Interviewer: The target is the putative sulfur carrier protein NMB0681 from Neisseria meningitidis serogroup B: MNSETLDVTGLKCPLPILRAKKALAQMQQGDVLTVLATDGGAPGDFEAFCRQTGHVLLDASEQDGVFTLVVQHK

The starting nanobody, numbered sequentially along its chain, is: QVQLVETGGGLVQPGGSLRLSCTASGYNFSKHMMNWVRQAPGKGLEWLSGISMSGGSAYYVDSVKGRFTISRDNAKNTLYLQMNSLQPDDTAVYFCARGVRIIRGELTAAYWGQGTQVTVSS

Predicted complex (target, then binder):
Amino acid sequence: MNSETLDVTGLKCPLPILRAKKALAQMQQGDVLTVLATDGGAPGDFEAFCRQTGHVLLDASEQDGVFTLVVQHK
Amino acid sequence: QVQLVETGGGLVQPGGSLRLSCTASGYNFSKHMMNWVRQAPGKGLEWLSGISMSGGSAYYVDSVKGRFTISRDNAKNTLYLQMNSLQPDDTAVYFCARGVRIIRGELTAAYWGQGTQVTVSS
């Protein structure tokens, strides 16, 4: 299992999702992508993205305007 | 210091219902996804359900879909699990958890409560 961090802070919809999708495409089943985002829509977007793709949203949190979204590749 | 305290466990007959509560303190509850996890006697940890920061999205393992409902009240810093149609196989210690991860197939979390016992027996 590999773990990668993707910093998409400062980027607005749809860029955080597009970057996460590209990163996940280079990863294997069970690998974890940690996404750092500041777009207010990012948590909802990642919930929908994971629901639609089958990836697992393991965790979500916010501190100081930065969302941390932990996605496990299906 | 993060504290999670579960209540509401007890002895119930098969087919019965229980509502678990988890009171959170020491952190900004509304800024974290929260989870319910259980451990049956002699078994490993089993993730059951998770809920988004706002409470707008809920997730369940297949074995509890339709029977269990996760919810949260961010104003009261409280996480809930409504458990209906309970069966003996639901007997376990139930934990609320924050920061869930799966590492080498094993469930872990950054923070756990002490757990509340649920026993389903006739």
């Amino acid at each position: 299992m590999n773990s990668e961090t993707l910093d998409v802070t400062g980027l607005k919809c749809p860029l955080p999702i597009l970057r996460a999708k590209k990163a996940l495409a280079q990863m294997q089943q069970g690998d974890v992508l940690t996404v750092l985002a500041t777009d207010g829509g990012a948590p909802g977007d990642f919930e929908a993205f994971c629901r639609q793709t089958g990836h697992v949203l393991l965790d979500a949190s916010e501190q100081d305007g930065v969302f941390t979204l932990v996605v496990q590749h299906k | 210091q993060v504290q999670l305290v579960e209540t509401g466990g007890g002895l119930v007959q098969p087919g019965g219902s229980l509502r678990l509560s988890c009171t959170a303190s020491g952190y900004n509850f509304s800024k974290h996804m929260m989870n319910w996890v259980r451990q049956a006697p002699g078994k490993g940890l089993e993730w059951l359900s998770g809920i988004s920061m706002s409470g707008g999205s809920a997730y369940y393992v297949d074995s509890v879909k339709g029977r269990f409902t996760i919810s949260r009240d961010n104003a009261k810093n409280t996480l809930y699990l409504q458990m209906n149609s309970l069966q003996p196989d639901d007997t376990a210690v139930y934990f609320c958890a924050r920061g869930v991860r799966i590492i080498r197939g094993e469930l872990t979390a950054a923070y756990w409560g002490q757990g509340t016992q649920v026993t389903v027996s006739s």

Designer: All structures and binding effects here are computed, and none has been tested experimentally.

Interviewer: How does the design with N28T, M33I and A58Q stack up against the start?

Designer: Ahead of it in predicted binding, so all three carry forward. In CDR1, Ile33 keeps methionine's packing against target Leu58, Asp59 and Ala60 and adds Leu57, though a backbone hydrogen bond to Ala60 disappears. The binder shifts: its Lys31 leaves target Glu62, its Asn35 hydrogen-bonds to the backbone of target Leu58, and its Trp47 settles against target Val56 and Leu58. Binder positions 28 and 58 make no lasting contact before or after, but no substitution can be credited alone.

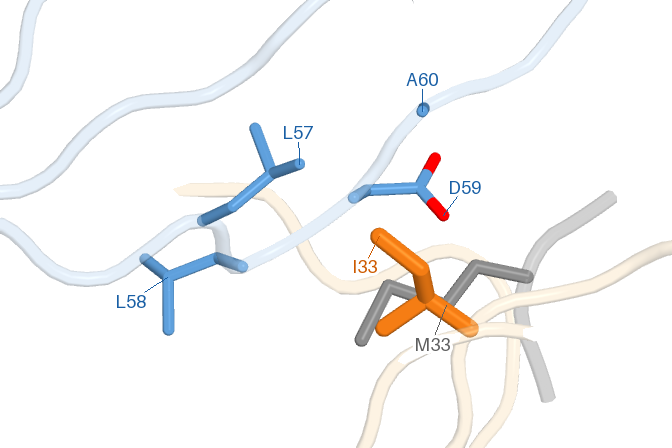
M33I beside target Leu57, Leu58, Asp59 and Ala60, with the old side chain gray, the new one orange and target residues blue. Throughout, dashed lines are the polar contacts of just the one model drawn; the text follows the consensus of the predictions, so the two can differ.

Interviewer: Does R101I give a stronger binder than the best design so far?

Designer: No, it is predicted to be far weaker. Arg101 in CDR3 forms a salt bridge with target Asp59, hydrogen-bonds to Ser61 and rests against Val70. Isoleucine can supply neither polar interaction, which may explain why no reliable binding arrangement emerges. Arginine stays.

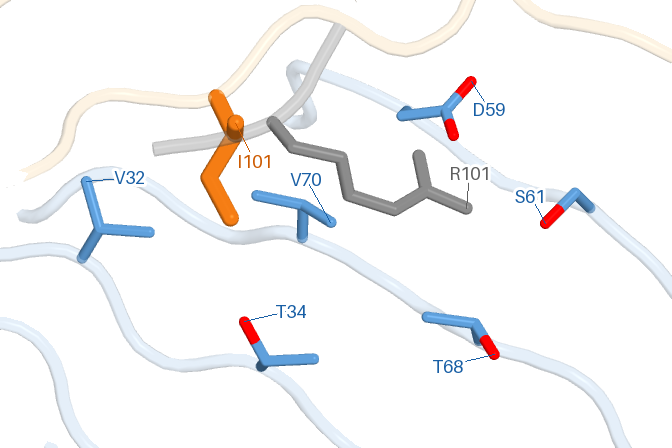
R101I with target Val32, Thr34, Asp59, Ser61, Thr68 and Val70.

Interviewer: Should S57D be considered a gain-of-binding substitution?

Designer: Yes, a slight predicted gain, and it is kept. Ser57 in CDR2 hydrogen-bonds to Glu47 and Arg51 on the target helix. Aspartate forms a salt bridge with Arg51 but sits near the negative Glu47, which may limit the benefit. Binder Ser52 and Tyr59 also lose helix contacts, while binder Val100 gains packing against target Leu58.

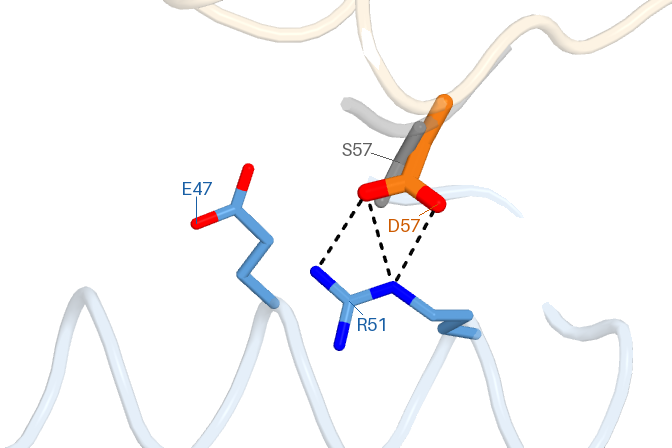
S57D with target Glu47 and Arg51.

Interviewer: Does A110K make this a better binder?

Designer: No, predicted binding is about the same, so alanine stays. Ala110 in CDR3 has no stable target contact, and lysine only grazes target Gln63. Binder Arg101 gains contact with target Thr68, without evident benefit.

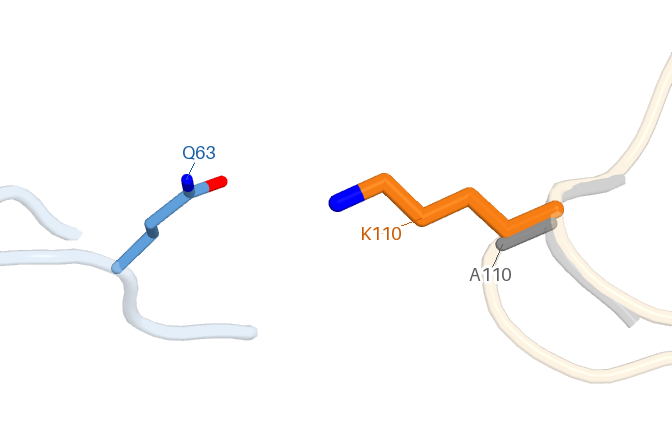
A110K with target Gln63.

Interviewer: Is the design with I33M, M53S and V100I stronger or weaker?

Designer: Weaker, by prediction, so it is set aside. Binder Met33 and Ile100 meet the same target residues as their predecessors, while Ser53 gives up methionine's faint touch on target Ala60. Binder Asn35 also loses its hydrogen bond to target Leu58. That loss may matter, but it cannot be traced to one substitution.

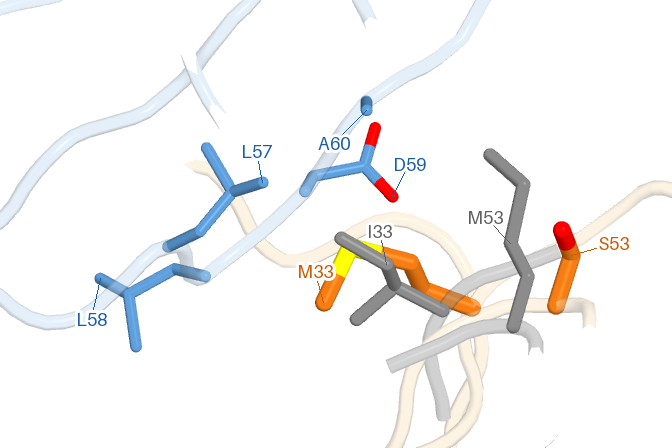
I33M and M53S with target Leu57, Leu58, Asp59 and Ala60.

Interviewer: How would you describe the impact of V100I alone?

Designer: Slightly positive, the prediction suggests, and it carries forward. Both side chains at this CDR3 position lie against target Leu58, and isoleucine's extra carbon may fit that hydrophobic surface more snugly. Binder Arg101 also picks up target Thr68. The previous design's setback therefore probably involves I33M, M53S or both.

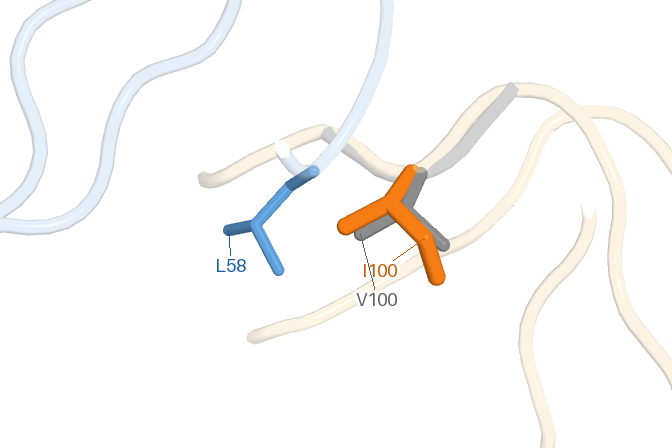
V100I with target Leu58.

Interviewer: How do I33M, D57S and I100V together compare with the best design so far?

Designer: Far behind it in predicted binding, so none is kept. Binder Ser57 trades the salt bridge with target Arg51 for a hydrogen bond to Glu47, and binder Val100 only skims target Leu58 and Asp59. The nanobody shifts, recovering starting contacts through its Lys31, His32 and Met33 but losing those through Asn35 and Trp47. Even the restored backbone bond from Met33 to target Ala60 apparently cannot compensate.

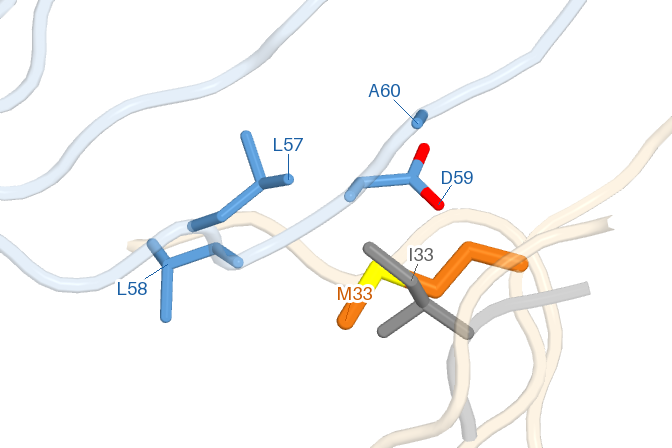
I33M with target Leu57, Leu58, Asp59 and Ala60.

Interviewer: With Ile100 now in the binder, does A110K give stronger binding?

Designer: Yes, stronger in the prediction, and it is retained. As before, alanine makes no steady contact and lysine only brushes target Gln63, so the contacts do not explain the gain. The two backgrounds differ only at binder position 100, suggesting that the effect depends on the rest of CDR3.

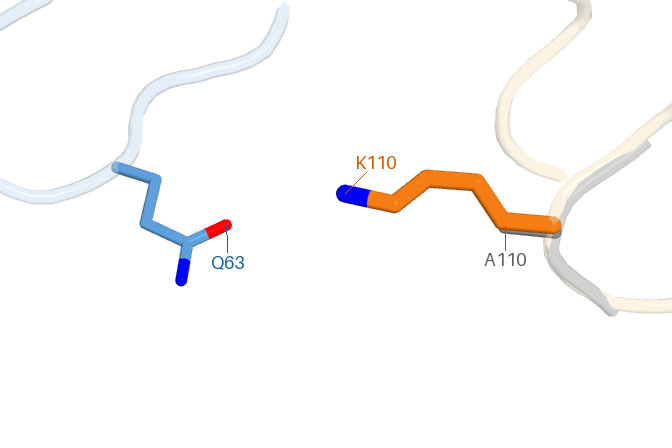
A110K with target Gln63.

Interviewer: Does Y59E count as a gain-of-binding substitution?

Designer: No, it brings a large predicted loss, and tyrosine stays. Tyr59 in CDR2 leans on target Val56, whereas the glutamate design cannot be placed confidently on the target. A charged carboxylate is probably a poor replacement for an aromatic ring beside valine.

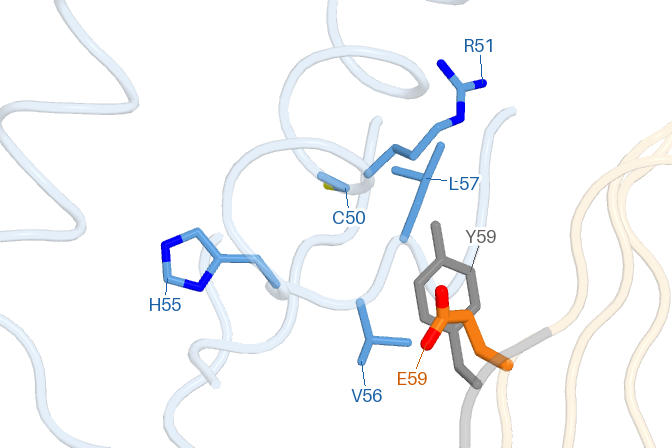
Y59E with target Cys50, Arg51, His55, Val56 and Leu57.

Interviewer: Does I33S make the nanobody a better binder?

Designer: No, a far worse one by prediction, so isoleucine remains. Binder Ile33 covers Leu57, Asp59 and Ala60 on a target strand, and with serine the binding arrangement becomes uncertain. Isoleucine and methionine both offer nonpolar bulk, which this site seems to need and serine lacks.

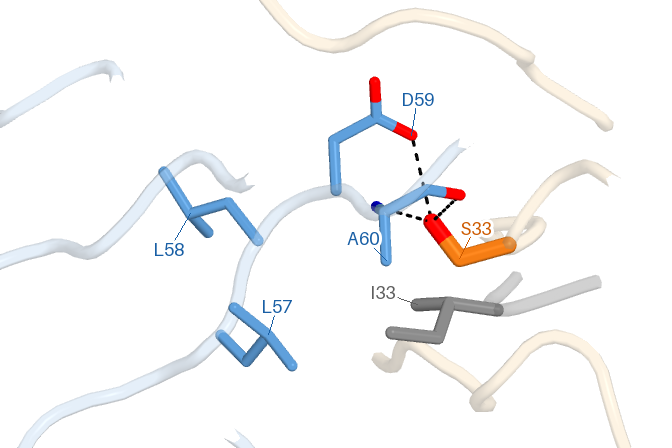
I33S with target Leu57, Leu58, Asp59 and Ala60.

Interviewer: Is binding stronger or weaker with N35V, D57Y and K110L?

Designer: It is expected to be weaker, and the set is dropped. Binder Tyr57 spreads across target Glu47, Cys50, Arg51 and Leu57 and hydrogen-bonds to the backbones of His55 and Leu57, but aspartate's salt bridge is gone. Binder Val35 cannot make asparagine's hydrogen bond to target Leu58, and binder Leu110 loses the light touch on target Gln63. The binder's Trp47 loses its packing too, although its Gly56, Tyr59 and Leu107 gain contacts. New contacts need not repay those they displace, though the individual effects are unresolved here.

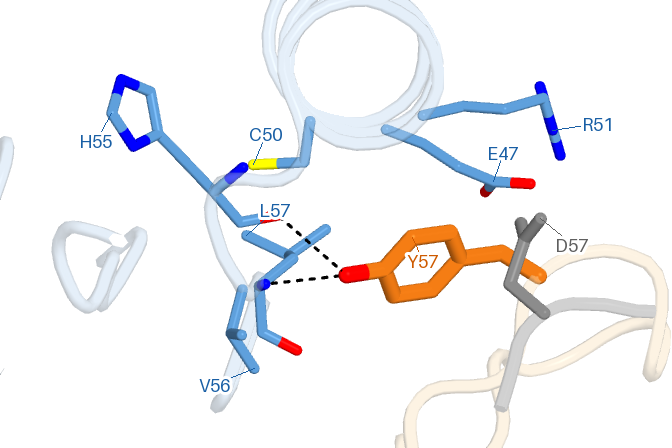
D57Y with target Glu47, Cys50, Arg51, His55, Val56 and Leu57.

Interviewer: What is the impact of G99Y, I102V and K110T?

Designer: Strongly negative in the prediction, so none carries forward. Within CDR3, Tyr99 rests on target Ser61, whereas glycine just grazes Asp59. Val102 keeps isoleucine's contacts with target Met1, Ser3 and Val32, and Thr110 no longer reaches target Gln63. These changes do not explain so large a loss. Replacing glycine might constrain the loop, but this design does not isolate that effect.

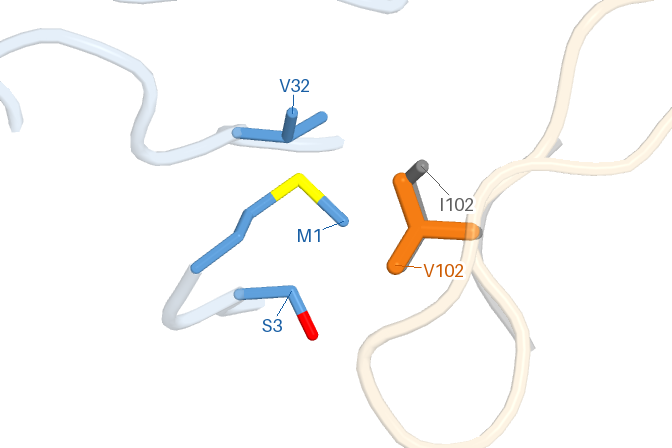
I102V with target Met1, Ser3 and Val32.

Interviewer: How does the design with I33S, D57S and K110D stack up?

Designer: Far behind the best design so far in predicted binding, and it is discarded. No dependable placement emerges, so its contacts are unknown. It removes both the isoleucine that covers the target strand and the aspartate that pairs with target Arg51. I33S alone gives a large predicted loss, so this says little about the other two substitutions.

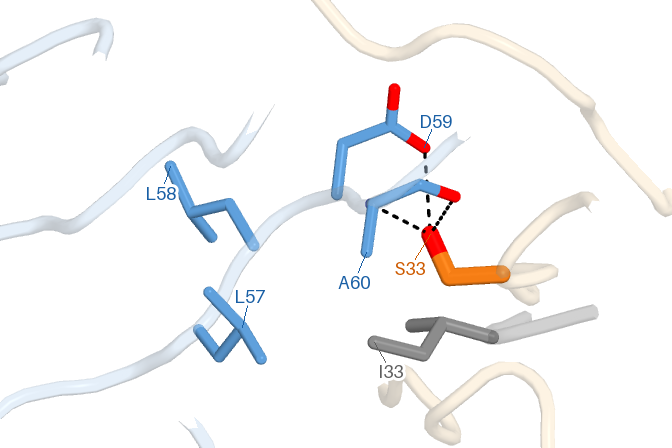
I33S with target Leu57, Leu58, Asp59 and Ala60.

Interviewer: Is the G99K design a stronger binder?

Designer: No, it is modelled as slightly weaker, and glycine stays. Binder Lys99 lies against target Asp59, which glycine hardly reaches, but no salt bridge appears despite the opposite charges. As with tyrosine here, adding a side chain may interfere with the loop's preferred shape.

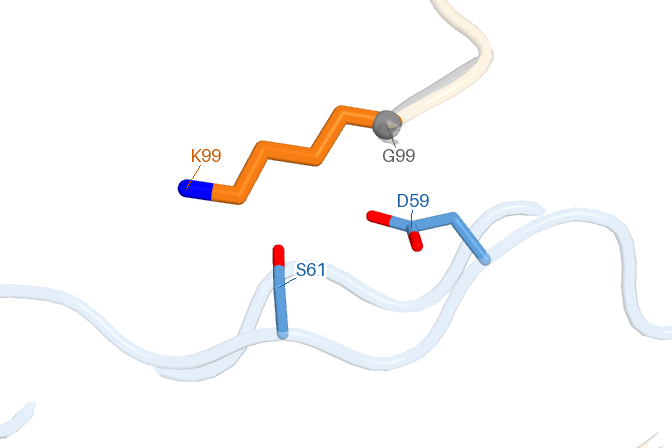
G99K with target Asp59 and Ser61.

Interviewer: Should S52G be considered a gain in binding?

Designer: No, it is predicted to be neutral, so serine remains. Ser52 in CDR2 has only a glancing contact with target Glu47, and glycine has no steady one. Binder Met53 and Tyr59 gain packing against target Ala60 and Leu57, respectively. The serine hydroxyl seems to contribute little in this background.

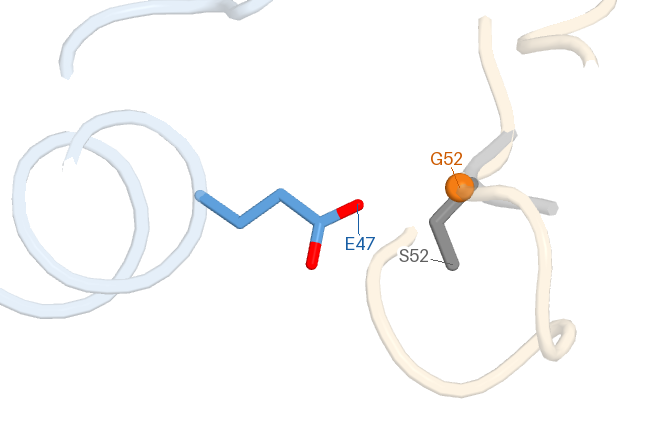
S52G with target Glu47.

Interviewer: Does Y59F make this a better binder?

Designer: No, a worse one according to the prediction, and tyrosine is retained. Both rings sit against target Val56, but binder Ile33 loses contact with target Ala60. Tyrosine's hydroxyl may help position the binder indirectly, though no hydrogen bond to the target accounts for its value.

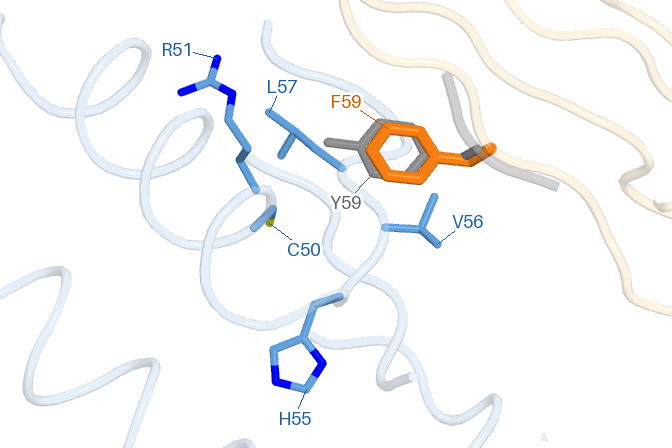
Y59F with target Cys50, Arg51, His55, Val56 and Leu57.

Interviewer: Which design is best overall?

Designer: The one carrying N28T, M33I, S57D, A58Q, V100I and A110K, which has a confidently modelled interface and is predicted to bind far better than the start: QVQLVETGGGLVQPGGSLRLSCTASGYTFSKHIMNWVRQAPGKGLEWLSGISMSGGDQYYVDSVKGRFTISRDNAKNTLYLQMNSLQPDDTAVYFCARGIRIIRGELTAKYWGQGTQVTVSS

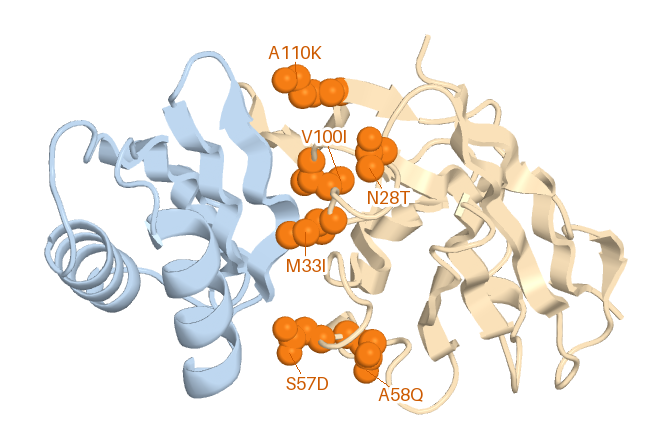
The final complex, with the target pale blue, the binder pale orange and side chains that differ from the start as orange spheres.

Interviewer: What does this target want from a binder?

Designer: The predictions favor nonpolar packing along the target's Val56 to Ala60 stretch, supplied by binder Ile33, Trp47, Tyr59 and Ile100, with binder Asn35 hydrogen-bonding to its backbone. Binder Ile102 extends the packing to target Met1, Ser3 and Val32. They also favor complementary charges: binder Arg101 against target Asp59 and, more modestly, binder Asp57 against target Arg51. Binder Lys110 is favored alongside Ile100, for unclear reasons.

On the binder, the predictions argue against a small polar residue at 33, glutamate or even phenylalanine at 59, and trading the charge at 101 for a hydrophobic side chain. More tentatively, they favor leaving position 99 as glycine.